Side-chain swaps in a minibinder against a helix-turn-helix DNA binding domain protein

The target is a helix-turn-helix DNA binding domain protein.

Target sequence: MAEPRTLADVVERVVTLAHHDPDAAPVVSAAHGHKAPHILDGQPNTMIAGVLELGPALERGLSWNVAPASTLLRSLNHRWATPADVARAEWLDRVVEAEQSGATRLDAIRAAGEVPR

Starting binder sequence: SMTKEEIKEKLKKIFKEADLPITDEDVEEVAEKFAKLIKSGLAEKMKEDFKAKDENPDYDDLLDKLGELAGKNEKARKSILALQVEVFQ

A model of the two together, with the target as the first chain:
Amino acid sequence: MAEPRTLADVVERVVTLAHHDPDAAPVVSAAHGHKAPHILDGQPNTMIAGVLELGPALERGLSWNVAPASTLLRSLNHRWATPADVARAEWLDRVVEAEQSGATRLDAIRAAGEVPR
Amino acid sequence: SMTKEEIKEKLKKIFKEADLPITDEDVEEVAEKFAKLIKSGLAEKMKEDFKAKDENPDYDDLLDKLGELAGKNEKARKSILALQVEVFQ
Repeated sequence: MAEPRTLADVVERVVTLAHHDPDAAPVVSAAHGHKAPHILDGQPNTMIAGVLELGPALERGLSWNVAPASTLLRSLNHRWATPADVARAEWLDRVVEAEQSGATRLDAIRAAGEVPR
Repeated sequence: SMTKEEIKEKLKKIFKEADLPITDEDVEEVAEKFAKLIKSGLAEKMKEDFKAKDENPDYDDLLDKLGELAGKNEKARKSILALQVEVFQ
């Protein structure tokens, strides 16, 4: 599947991934302040890292490797074109926060609240 | 910290490997934007508070220019993210 082009597509793929593997949870790391890093041992560890197809270089930057979804999206030049995109970015940030605390994929999207349209 | 010349060489390589054109003028401009941020101490500020970049209009300007150059090219966009990690780590 090609890299997502819109925040709506990113949200959709995160939701799809969470329902496909609902009990999966990322590995939490003491080296990352007891958060789950986006990339671990060169492989995606968080849903957003997989959906965005983030590469292993992220692992070299400790702060980047636990960054909010909105930071990663902005750094990949996604734009907040509409108020709906703001809601999507905020929702994705809440998903990442929950997942980084060790929540399962399904629990993470539930903790983030209603999926933005 | 990474020098302006090192940044220019990595930019040329990124765009060449992505089969995406970039002019010498654009390479110079982007490298200058990176260098300006390095001189401002952004990397050190980000180590103390990663959100420091969020309020920096020069960082936004760099991202806007990179986005114009990379367009929809996925390889270039990911390589540019990797470059940012290297520069500001």

All structures and binding effects described here come from computation, not from measurement.

Step 1. After D64E, the binder is predicted to hold the target about as tightly as the starting design does. Binder Asp64, in helix 5, forms salt bridges with target Arg74 and Arg79. The longer glutamate keeps the charge but finds no steady partner, which suggests that these bridges add little. The starting design stays.

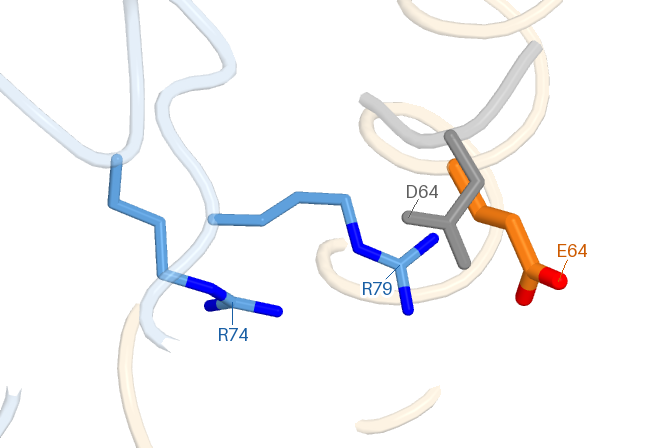
D64E near target Arg74 and Arg79, with the old side chain in gray, the new one in orange and target residues in blue. The close-ups each come from a single predicted structure, whose polar contacts are dashed; a bond that most other predictions lack is treated as absent in the text.

Step 2. The F50K/D64H/L81I variant is computed to be a worse binder than the starting design. Binder Phe50, in helix 4, lies against target Ser63, Trp64, Ala67 and Thr71, whereas lysine shifts to Leu62, Ser63 and Val66. Binder His64 only grazes target Arg79. In helix 6, Ile81 keeps leucine's contacts with target Leu58, Trp64 and Leu76 and adds Ser75. Putting a charge on a largely nonpolar patch is a plausible cost, but the swaps cannot be separated. None is kept.

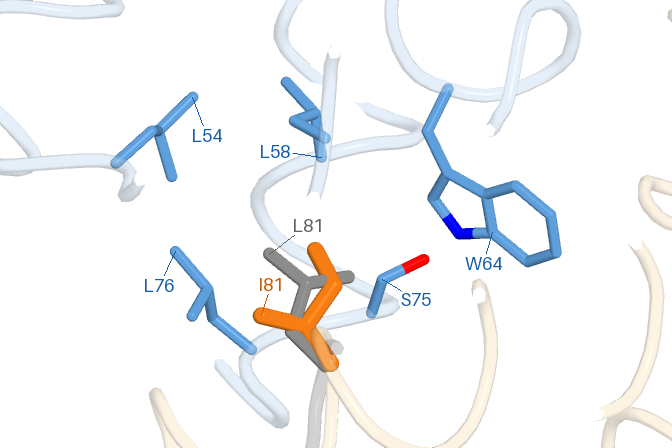
L81I with target Leu54, Leu58, Trp64, Ser75 and Leu76.

Step 3. The E74R variant is expected to bind the target more avidly than the starting design. Binder Glu74, in helix 6, hydrogen-bonds to the backbone of target Glu3 but holds its negative charge close to both Glu3 and Glu53. Arginine forms salt bridges with those same residues, so the gain probably comes from turning repulsion into attraction. This becomes the best design so far.

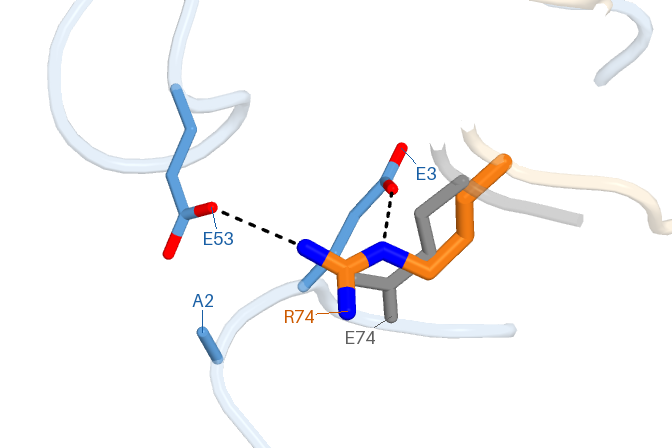
E74R with target Ala2, Glu3 and Glu53.

Step 4. After D60S/R74Y, the modelled grip on the target is about as tight as that of the best design so far. Binder Asp60, in helix 5, only brushes target Arg74 here, and serine has no steady contact. Binder Tyr74 gives up arginine's salt bridges, instead resting on target Glu3, Pro4 and Leu52 and hydrogen-bonding to the Leu52 backbone. Neither swap is carried forward.

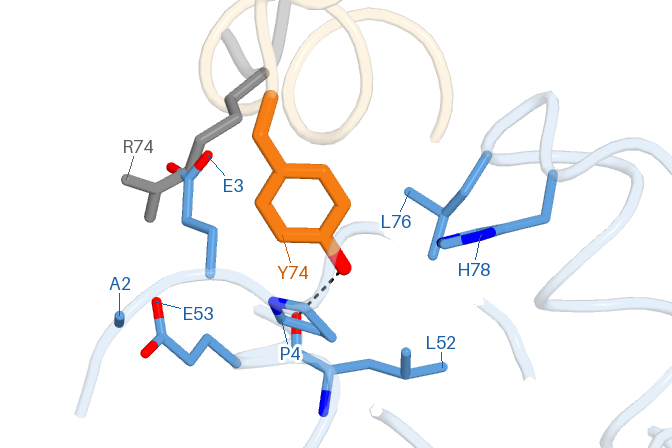
R74Y with target Ala2, Glu3, Pro4, Leu52, Glu53, Leu76 and His78.

Step 5. The R74Y variant is predicted to be as good a binder as the best design so far. The tyrosine makes the same contacts as in step 4, so D60S appears to have made little difference there. Ring packing and a hydrogen bond seem able to replace the salt bridges, implying that this site does not require a positive charge. The binder keeps Arg74.

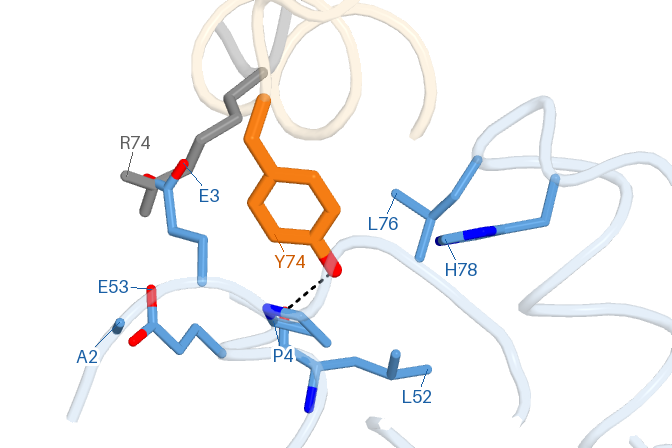
R74Y beside target Glu3, Pro4, Leu52 and their neighbors.

Step 6. The K47H variant is expected to bind less avidly than the best design so far. Neither lysine nor histidine at this helix 3 position has a steady contact with the target, so the contacts do not explain the result. Binder Lys47 stays.

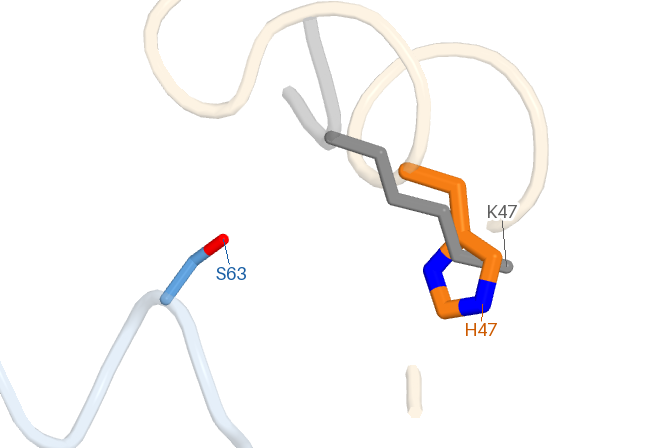
K47H with target Ser63.

Step 7. After K53L/R74Y, the binder is predicted to hold on more tightly than the best design so far does. Binder Lys53, in helix 4, touches and hydrogen-bonds to target Thr71, while leucine settles against Trp64. Tyr74 again meets target Glu3, Pro4 and the Leu52 backbone. Elsewhere, binder Asp54 gains a salt bridge with target Arg74, and binder Tyr59 contacts Arg74 and Ser75. Since R74Y alone was neutral, the gain points to K53L, at least alongside tyrosine, perhaps because leucine suits the nonpolar tryptophan ring. Both swaps are carried forward.

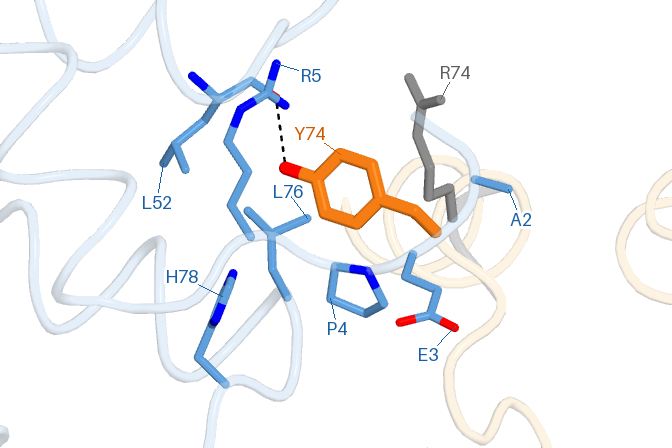
R74Y with target Ala2, Glu3, Pro4, Arg5, Leu52, Leu76 and His78.

Step 8. The M46L/Q84K variant is computed to be as good a binder as the best design so far. Leu46, in helix 3, leans on target Trp64 just as methionine does. Lys84, in helix 6, reproduces glutamine's contact with Trp64 and its hydrogen bond to the target Ser75 backbone. Each replacement preserves the old role, which probably explains the tie. Neither is adopted.

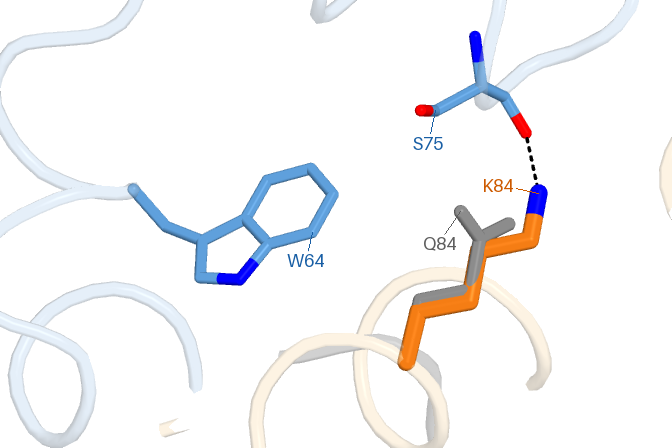
Q84K with target Trp64 and Ser75.

Step 9. The Q89E variant is expected to bind about as well as the best design so far. Gln89, the binder's last residue, just skims target Arg60 and Gly61. Glutamate lies along target Gly61 through Trp64, hydrogen-bonding to the Leu62 and Ser63 backbones and the Ser63 side chain. These additions bring no predicted gain, possibly because a chain end is costly to pin down, or because binder Tyr74 loses target Pro4. Gln89 stays.

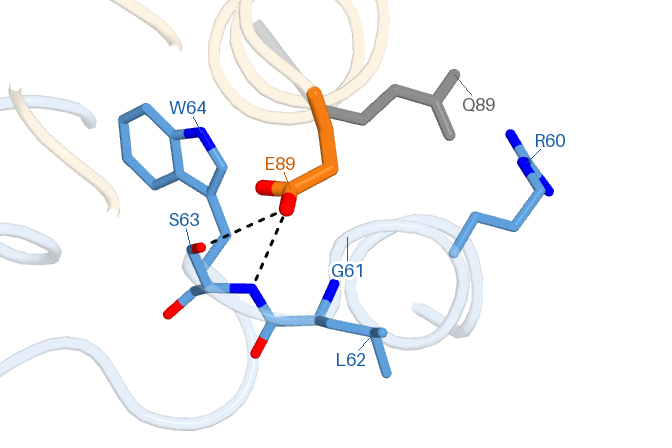
Q89E with target Arg60, Gly61, Leu62, Ser63 and Trp64.

Step 10. After D54T/Y74R, the modelled hold is looser than that of the best design so far. Binder Thr54, in helix 4, touches target Thr71 but lacks aspartate's salt bridge with target Arg74. The arginine at binder position 74 now only grazes target Ala2 and Glu3, giving up tyrosine's contacts without recovering the salt bridges of step 3. Either loss could matter, and both swaps are dropped.

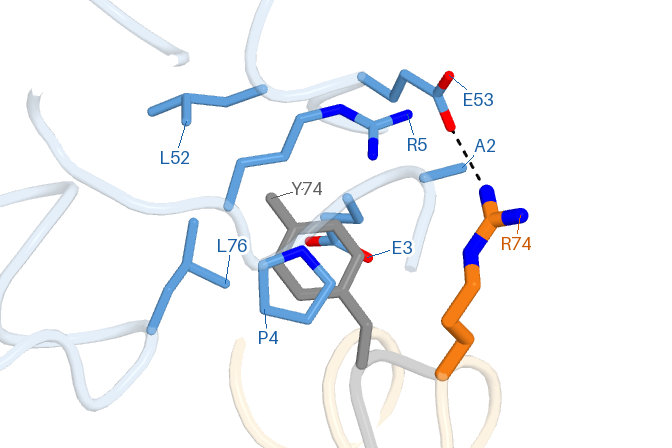
Y74R with target Ala2, Glu3, Pro4, Arg5, Leu52, Glu53 and Leu76.

Step 11. The F50N/G67S/Y74F variant is predicted to be a worse binder than the best design so far. Binder Asn50 keeps target Pro68 and hydrogen-bonds to the Val66 backbone, but loses phenylalanine's contacts with Ser63, Ala67 and Thr71. Ser67, in helix 5, meets target Asn77 more fully than glycine does. Phe74 still rests on target Glu3 and Pro4 but has no hydroxyl for the Leu52 backbone. As in step 2, removing Phe50 accompanies a setback, though it is not isolated. Nothing is kept.

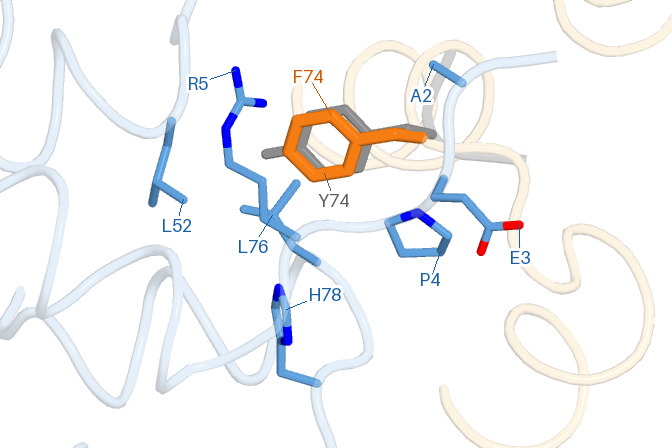
Y74F beside target Glu3, Pro4, Leu52 and their neighbors.

Step 12. The D54T/D64Y variant is expected to bind about as well as the best design so far. Binder Thr54 trades the salt bridge with target Arg74 for a backbone hydrogen bond to it and contact with Thr71. Binder Tyr64 loses aspartate's bridge to target Arg79 and finds no steady partner. Both bridges therefore look dispensable, hinting that Y74R was the costlier swap in step 10. The design is unchanged.

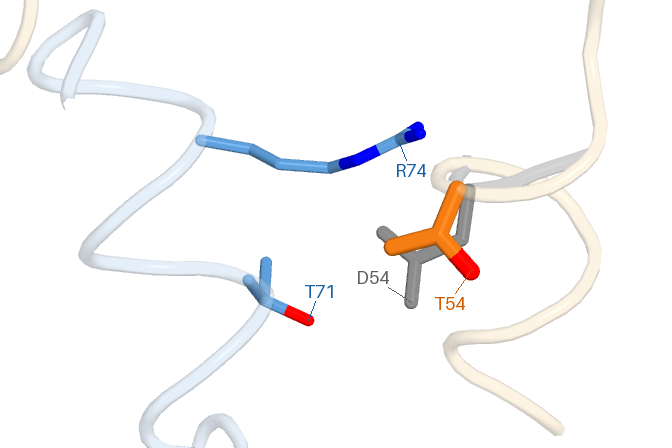
D54T with target Thr71 and Arg74.

Step 13. After K13E/D60S/Y74L, the binder is predicted to hold the target more tightly than the best design so far does. Position 13, in helix 1, has no steady target contact before or after. Binder Ser60 hydrogen-bonds to target Arg74, replacing a salt bridge that Asp60 makes in this background. Leu74 gives up the bond to target Leu52 but nestles against Ala2, Glu3 and Pro4, with a backbone-to-backbone hydrogen bond to Ala2. Binder Lys72 and Asn73 also gain contact with target Glu3 and Met1, respectively. A closer fit to the target's N-terminus may explain the gain, though no swap can be credited alone. All three are carried forward.

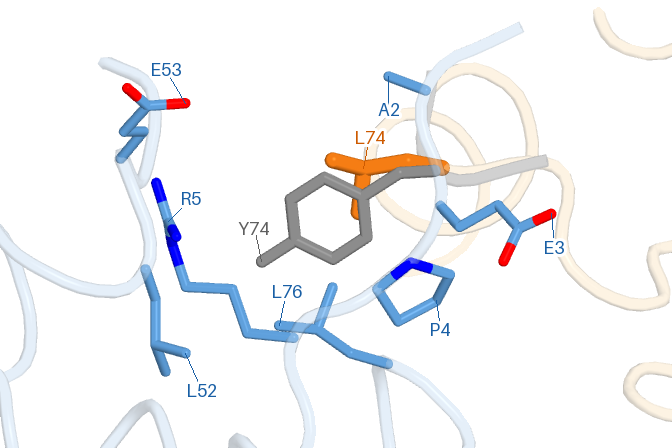
Y74L with target Ala2, Glu3, Pro4, Arg5, Leu52, Glu53 and Leu76.

Step 14. The E32K/K72D variant is computed to be a far worse binder than the best design so far. Position 32, in helix 2, has no steady target contact with either residue. Binder Lys72, in the loop before helix 6, lies against target Glu3, and aspartate loses that contact. Binder Asn73 and Leu74 also let go of target Met1 and Ala2. Repulsion from Glu3 may dislodge this segment, although E32K could contribute. Both swaps are dropped.

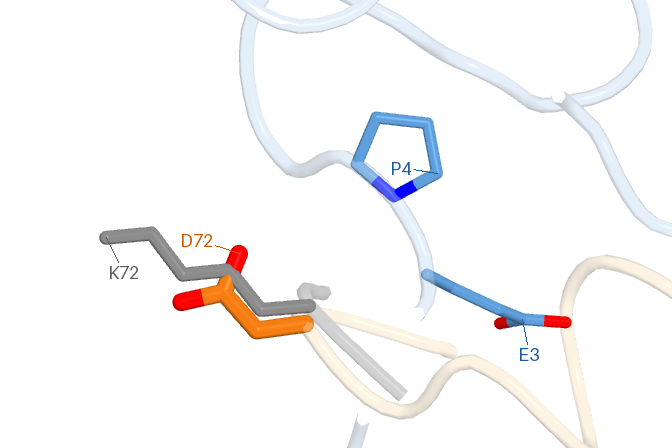
K72D with target Glu3 and Pro4.

Step 15. The A82V variant is expected to bind less avidly than the best design so far. Binder Ala82, in helix 6, only brushes target Ala57, while valine presses against it. Binder Glu86 gains a salt bridge with target Arg60, but binder Val85 loses target Leu58. The branched side chain may crowd the interface or suit the helix less well than alanine. Ala82 stays.

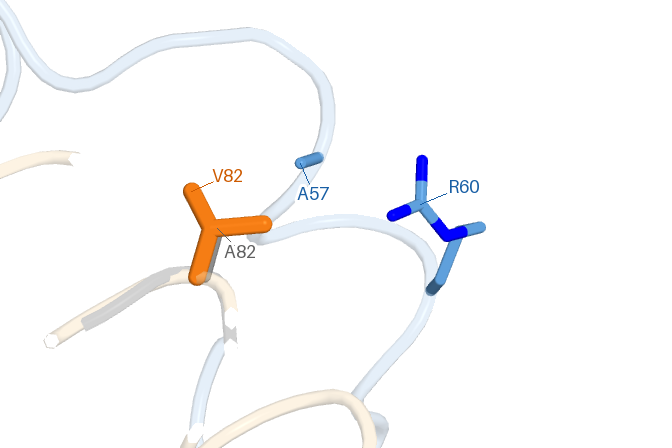
A82V with target Ala57 and Arg60.

Step 16. After K72I/L74S, the predicted hold is looser than that of the best design so far. Binder Ile72 leaves target Glu3 and only grazes Arg5. Ser74 hydrogen-bonds to Glu3 but loses leucine's packing along target Ala2 through Pro4 and the backbone bond to Ala2. Binder Asn73 again parts from target Met1. Weaker engagement of the N-terminus is a likely cause, with either swap possibly responsible. Neither is kept.

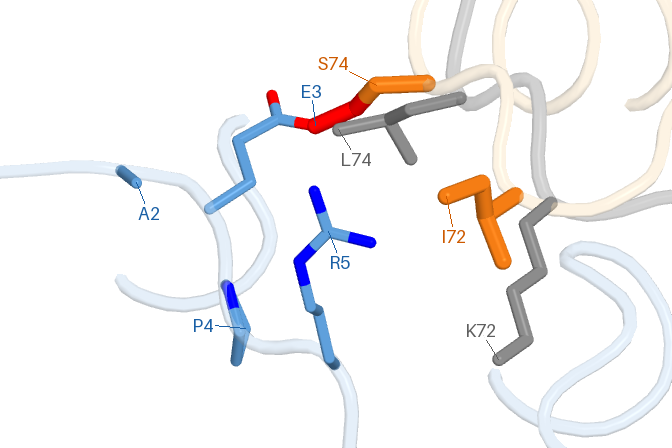
K72I/L74S with target Ala2, Glu3, Pro4 and Arg5.

The best design overall comes from step 13 and differs from the start by K13E/K53L/D60S/E74L. It is predicted to bind far better than the starting design, with a confidently modelled interface.

Final binder sequence: SMTKEEIKEKLKEIFKEADLPITDEDVEEVAEKFAKLIKSGLAEKMKEDFKALDENPDYSDLLDKLGELAGKNLKARKSILALQVEVFQ

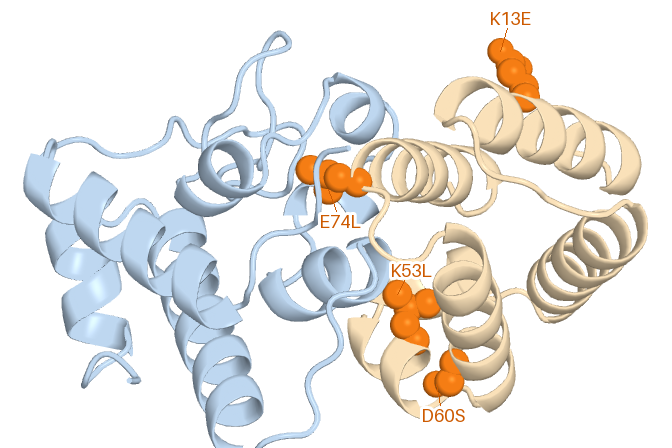
The final complex, with the target in pale blue, the binder in pale orange and side chains that differ from the start as orange spheres.

The predictions favor a largely nonpolar face around target Trp64, Leu58 and Leu76, supplied by binder Met46, Phe50, Leu81 and Val85, with Gln84 alongside. They support keeping an aromatic ring at binder position 50, although it was only replaced in combination. Leucine is favored over lysine at position 53, even though it has no steady target contact in the final model.

At the target's N-terminus and Glu53, the predictions favor positive or sizeable uncharged side chains: Lys72, Leu74 and Lys78 in the final binder. Arginine and tyrosine also serve at position 74, depending on the background. Target Arg74 is met by binder Asp54, Tyr59, Ser60 and Leu63, and the individual salt bridges there seem replaceable. Binder Arg77 adds contact with target Leu76 and Asn77.

The predictions argue against glutamate at binder position 74, valine at 82 and histidine at 47. More tentatively, they disfavor aspartate at 72, serine at 74 and polar replacements for Phe50.